Substitutions in a minibinder against a Clostridium magnum helix-turn-helix domain protein

The target was a helix-turn-helix domain protein from Clostridium magnum, and the binder was a 65-residue miniprotein. All structures and changes in binding described here were computed rather than measured.

Target sequence: MKNIRYIDKYKRESYSIGEIAKYFGVSITTINNWLKEGRFLGVPGRAKNKTRISENAVWISSTGERFCIKDLIAEAVENEKKRAASSKNEEKNALMEVLSYYEEKYGDTYEKIKNKVSKTSEELRDLSEWRYILERVKSELI

Starting binder: SSKEEEKERKLEKLKRALAKAIVQKYMHGKKAAAGIDKKGNEAKVKEYAKKIDILFAQIAEVEAQ

The site was a helical surface where the target's Ala94, Val98, Tyr101, Tyr132 and Ile133 lay among the charged Glu97, Glu129 and Arg136. The binder met it mainly through helix 1, with further contacts from helix 2. Each mutant was made from, and compared with, the best design so far, called the working design.

(1) The Ala19→Val/Ala49→Asn mutant was predicted to engage the target more strongly than the starting binder. In helix 1, Ala19 had rested on the target's Arg136, whereas the larger Val19 also reached Tyr132 and Ile133, plausibly burying more nonpolar surface. In helix 2, Asn49 added a hydrogen bond to the target's Arg125. The pose shifted, and either substitution could have contributed. This mutant became the working design.

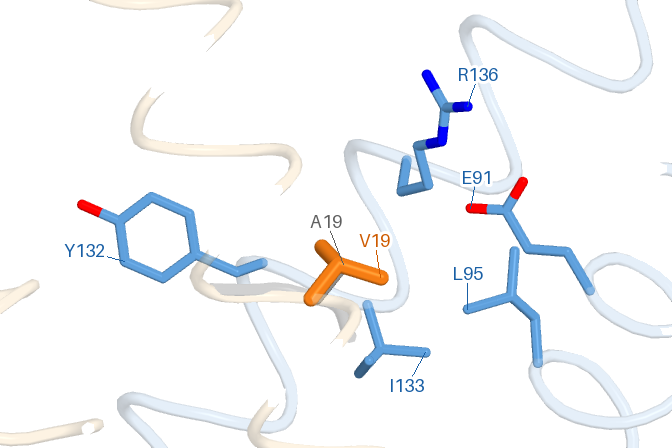
Ala19→Val near Tyr132, Ile133 and Arg136, with the old binder laid onto the new pose, the old side chain gray, the new one orange and target residues blue. Dashes in these pictures mark polar contacts in a single prediction; only those that persist from model to model count as bonds in the text.

(2) The Val23→Pro/Ile54→Ser substitutions reduced predicted affinity. Pro23 lay against the target's Ala94 and Val98, which valine had only grazed, but proline tends to distort helices. Ser54 gave up isoleucine's contacts with the target's Phe24 and Leu72. The binder shifted, and its Tyr26 and Lys30 lost their bonds to the target's Glu97.

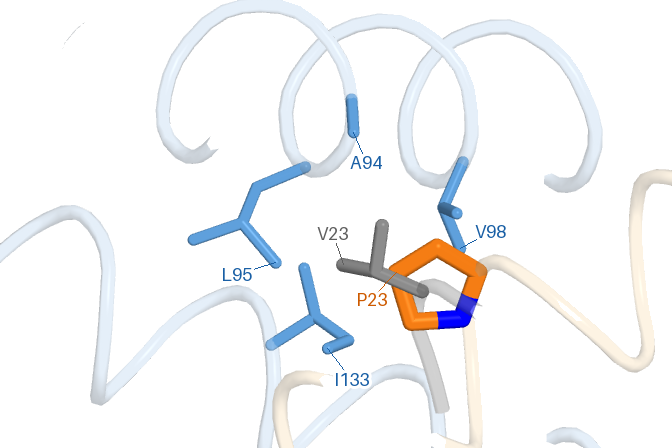
Val23→Pro near the target's Ala94, Leu95, Val98 and Ile133.

(3) With Lys15→Met/Val23→Phe, the binder was expected to bind more weakly than the working design. Met15 stayed on the target's Tyr132 and reached Arg136, but lost lysine's salt bridge to Glu135. Phe23 met the target's Ala94, Glu97 and Val98, while the binder's Lys30 lost its bridge to Glu97. The lost charge pairs may have outweighed the added packing.

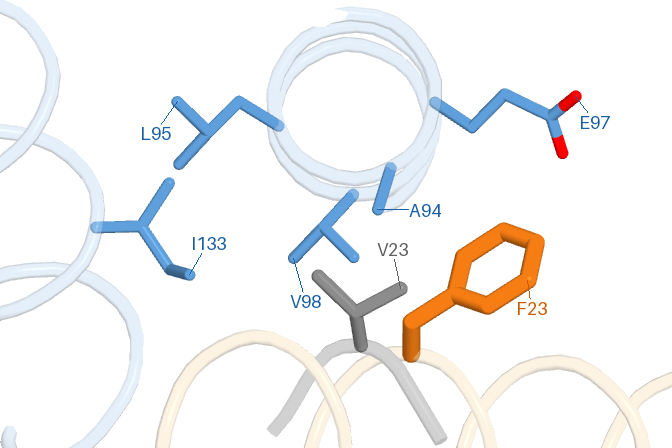
Val23→Phe near the target's Ala94, Glu97 and Val98.

(4) The Tyr26→Arg/Asn49→Ser/Glu61→Asp mutant engaged the target less strongly in the prediction. Arg26 traded tyrosine's hydrogen bond to the target's Glu97 for bonds to Tyr101 and Tyr102 and salt bridges with Asp126 and Glu129. Ser49 lost contact with the target's Arg125, and Asp61 kept glutamate's contacts. Arginine's new polar bonds may not have offset that loss and the cost of shedding water.

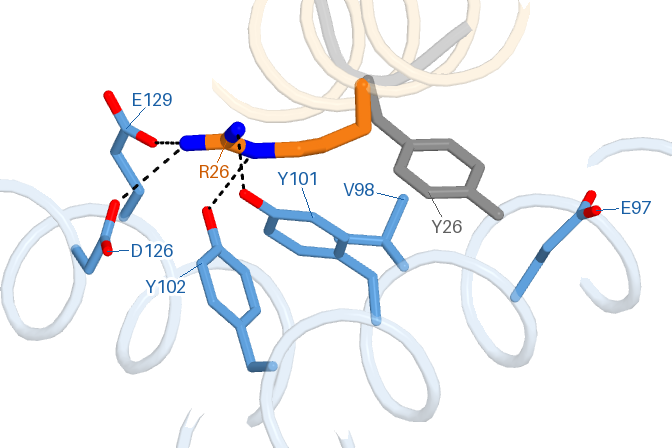
Tyr26→Arg near the target's Glu97, Tyr101, Tyr102, Asp126 and Glu129.

(5) The Lys30→Tyr/Lys50→His/Phe56→Trp substitutions greatly reduced predicted affinity. Lys30 had paired with the target's Glu97, Lys50 had lain against Phe67 and Leu72, and Phe56 against Thr63, Ser128 and Tyr132. The mutant could not be placed reliably, so the cause remained unresolved.

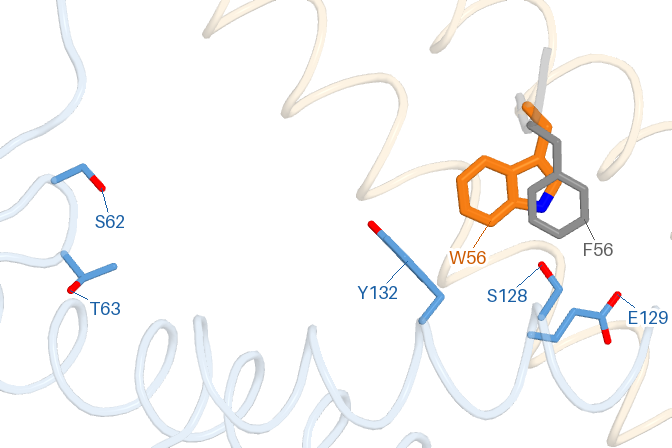
Phe56→Trp near the target's Thr63, Ser128 and Tyr132.

(6) The Ile22→Leu/Glu63→Asn binder was modelled as binding more weakly. Leu22 retained isoleucine's contacts with the target's Glu129 and Ile133, and Asn63 lost only a marginal one with Tyr132. The binder's Val19 also left Tyr132, so the different branching of leucine may have disturbed nearby packing.

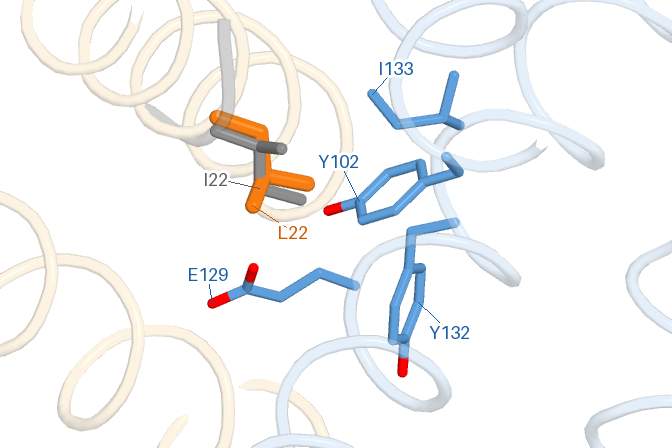
Ile22→Leu near the target's Glu129 and Ile133.

(7) The Val23→Arg/Lys25→Gln/Lys44→Arg mutant was predicted to engage the target far less strongly, and its position was uncertain. Val23 had faced the target's nonpolar Ala94, Leu95, Val98 and Ile133, probably a poor setting for a charge. Gln25 could not reproduce lysine's salt bridge to the target's Glu129, while Lys44 had made no lasting contact.

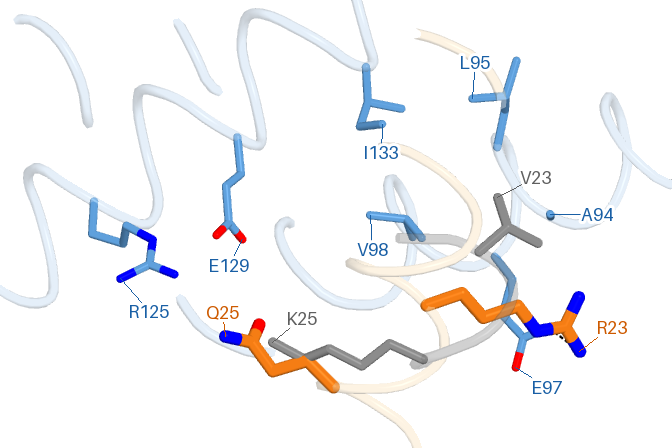
Val23→Arg and Lys25→Gln near the target's Ala94, Val98, Arg125 and Glu129.

(8) The Lys15→Leu/Ile52→Val substitutions sharply reduced computed affinity. Leu15 kept the target's Tyr132 but lost the Glu135 salt bridge, and the smaller Val52 still met Glu129. The binder's Val19 again left Tyr132. These modest changes did not fully explain so large a drop.

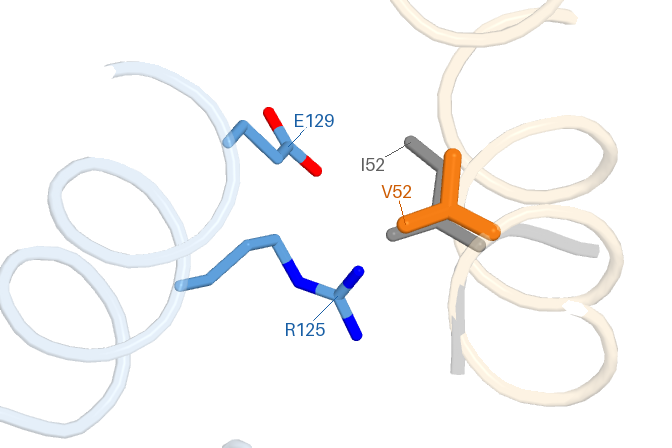
Ile52→Val near the target's Arg125 and Glu129.

(9) With Val23→Leu/Lys30→Glu, predicted binding was about as strong as before. The longer Leu23 settled against the target's Ala94, Leu95 and Val98. Glu30 forfeited the salt bridge to the target's Glu97, and the binder's Tyr26 lost its hydrogen bond there. A packing gain may have balanced these losses. Neither substitution was carried forward from this mutant.

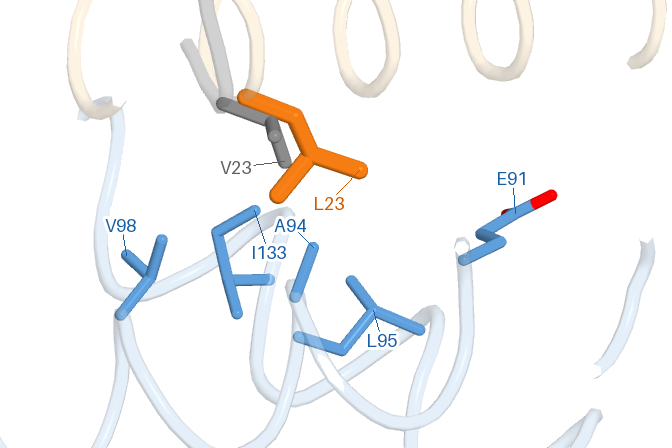
Val23→Leu near the target's Ala94, Leu95 and Val98.

(10) The Lys25→Ala/His28→Tyr/Ile36→Lys mutant was expected to engage the target about as strongly as the working design, which was retained. Ala25 removed both a salt bridge to the target's Glu129 and a like-charge approach to Arg125, effects that may have cancelled. Position 28 and loop position 36 made no stable contact before or after. As the pose shifted, the binder's Phe56 replaced Asn49 against the target's Arg125.

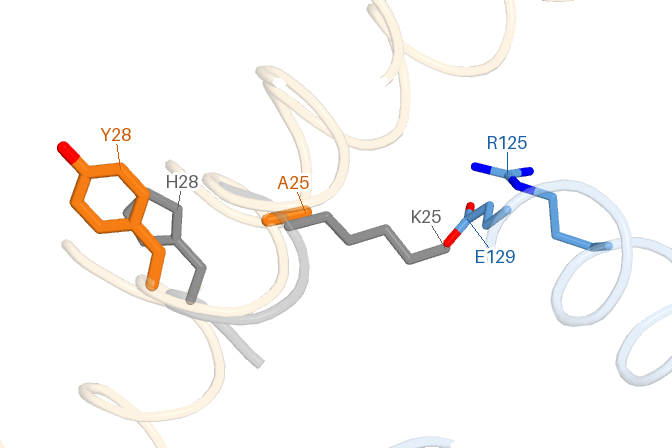
Lys25→Ala and His28→Tyr, shown with the target's Arg125 and Glu129.

(11) The Leu18→Lys/Glu63→Gly substitutions greatly reduced modelled affinity. Lys18 still lay against the target's Tyr132, but brought a charge to a formerly nonpolar contact. Gly63 lost a faint contact with that ring and may have loosened helix 2. The binder shifted, taking its Lys50 off the target's Phe67 and Leu72.

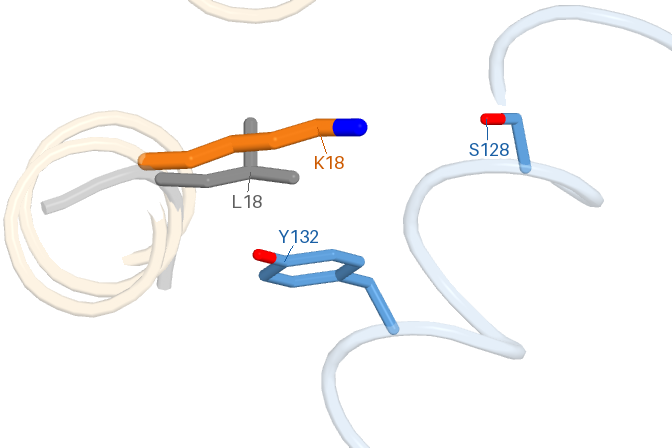
Leu18→Lys near the target's Ser128 and Tyr132.

(12) The Tyr26→Val/Met27→Arg/Gly29→Ser binder was predicted to bind more strongly. Val26 kept the target's Val98 and Tyr101 but released Glu97. Arg27 exchanged methionine's contact with Ala94 for a salt bridge to that glutamate, and Ser29 added contact with Tyr101. In the shifted pose, the binder's Ile22 and Val23 closed onto the target's Val98, suggesting that the smaller residue at 26 let helix 1 sit more snugly. All three substitutions entered the working design.

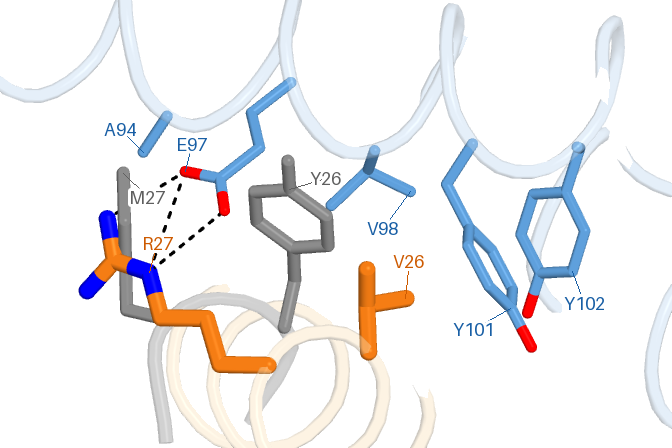
Tyr26→Val and Met27→Arg near the target's Ala94, Glu97, Val98 and Tyr101.

(13) The Lys30→Leu/Asp53→Leu mutant was computed to engage the target less strongly. Leu30 preserved contact with the target's Tyr101 but lost the Glu97 salt bridge. Leu53 lost aspartate's bridge to the target's Arg125, and the binder's Asn49 lost its backbone hydrogen bond there. These charged target residues apparently suited opposite charges better than leucine.

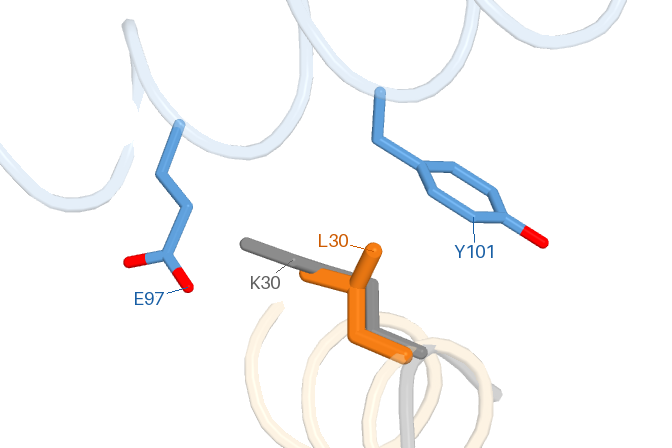
Lys30→Leu near the target's Glu97 and Tyr101.

(14) The Lys25→Met/Lys30→Leu substitutions markedly reduced predicted affinity. Met25 only brushed the target's Tyr102 and Glu129, while Leu30 lay against Glu97 and Tyr101. Both lysine salt bridges were gone, which probably left the glutamates less well compensated beside nonpolar side chains.

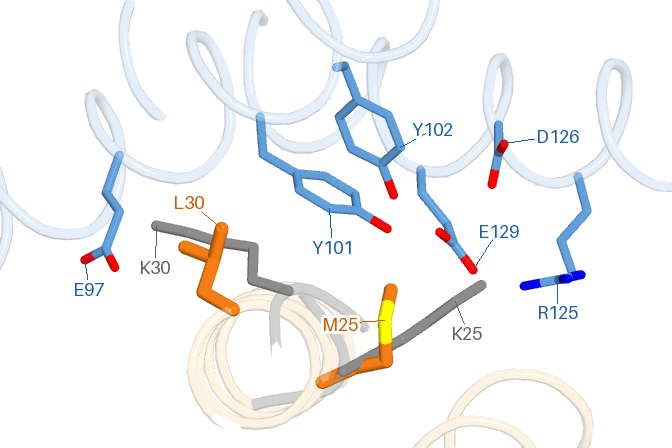
Lys25→Met and Lys30→Leu near the target's Glu97, Tyr101, Tyr102 and Glu129.

(15) With Val23→Leu/Val62→Leu, the binder was expected to bind more strongly. Leu23 kept valine's contacts with the target's Ala94 and Val98 and extended to Glu97. Position 62 made no lasting contact with either side chain. Fuller packing at 23 was the likelier cause, although an effect of Leu62 on the binder's fold could not be excluded. Both were carried forward.

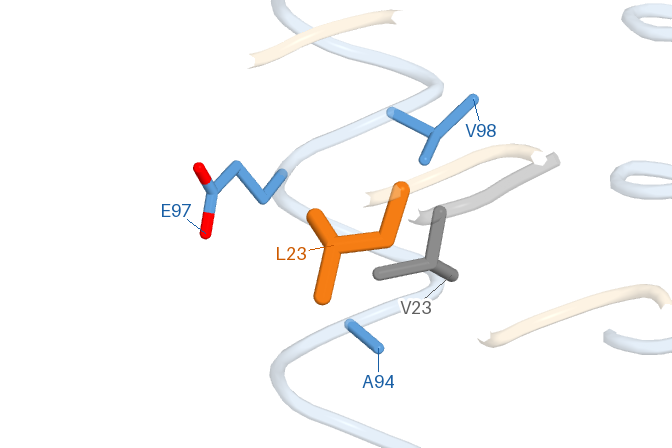
Val23→Leu near the target's Ala94, Glu97 and Val98.

(16) The Val19→Ala/Lys25→Ala mutant engaged the target less strongly in the model. Ala19 only grazed the target's Leu95, Tyr132, Ile133 and Arg136, against which valine had nestled, and Ala25 lost the Glu129 salt bridge. Lys25→Ala had been tolerated in mutant 10, which pointed toward position 19, though the background differed.

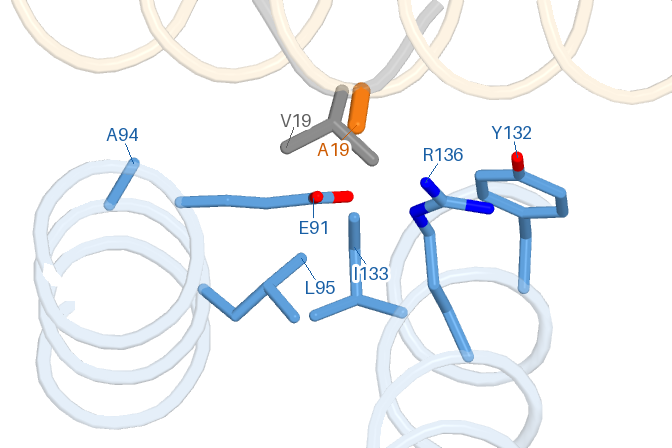
Val19→Ala near the target's Leu95, Tyr132, Ile133 and Arg136.

(17) The Val26→Tyr/Arg27→Leu/Asn49→Lys substitutions reduced predicted affinity. Tyr26 added contact with the target's Glu97, but Leu27 lost the salt bridge to it. Lys49 remained against the target's Arg125, now with a like charge and without the backbone hydrogen bond. The pose shifted, breaking the bridge from the binder's Glu12 to the target's Arg136.

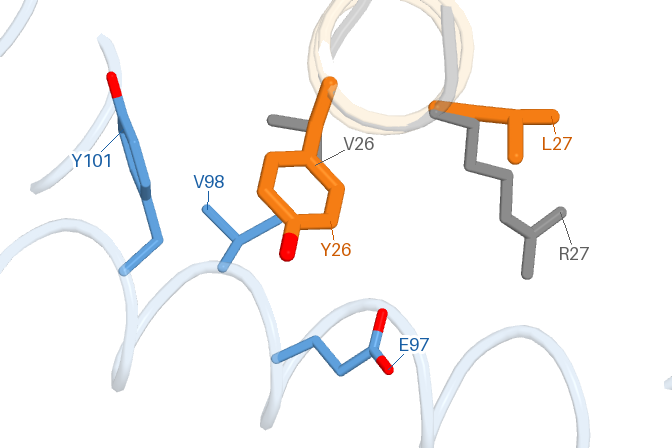
Val26→Tyr and Arg27→Leu near the target's Glu97, Val98 and Tyr101, with the old binder laid onto the new pose.

The best design overall was mutant 15, carrying Ala19→Val/Val23→Leu/Tyr26→Val/Met27→Arg/Gly29→Ser/Ala49→Asn/Val62→Leu. It was predicted to bind far more strongly than the starting binder, with a confidently modelled interface.

Final binder: SSKEEEKERKLEKLKRALVKAILQKVRHSKKAAAGIDKKGNEAKVKEYNKKIDILFAQIAELEAQ

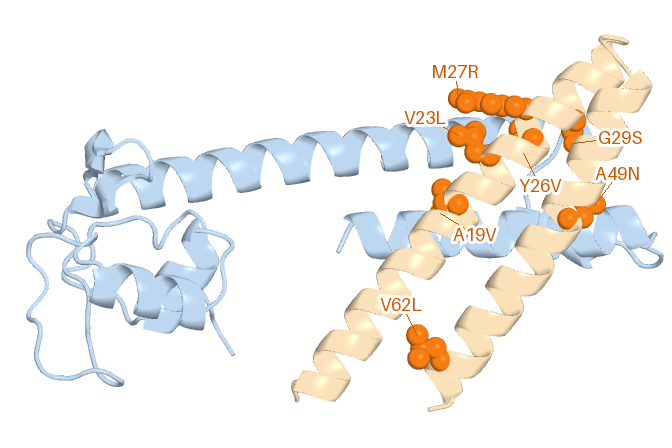
The whole final complex, with the target pale blue, the binder pale orange and side chains that differ from the start as orange spheres.

Because substitutions were always combined, individual preferences remained inferences. The predictions favored an aliphatic stripe along binder helix 1, with Val19, Ile22, Leu23 and Val26 covering the target's Ala94, Leu95, Val98, Tyr101 and Ile133. The binder's Leu18 and Phe56 supplied nonpolar partners for the target's Tyr132.

Around this core, the predictions favored complementary charges: the binder's Arg27 and Lys30 for the target's Glu97, Glu12 for Arg136, and Asp53, aided by polar Asn49, for Arg125. Binder Lys25 paired with the target's Glu129, although one mutant tolerated its loss. The predictions argued against alanine at binder position 19, proline or phenylalanine at 23, positive charge at 18, 23 or 26, and larger nonpolar side chains such as leucine or methionine in place of salt-bridging residues.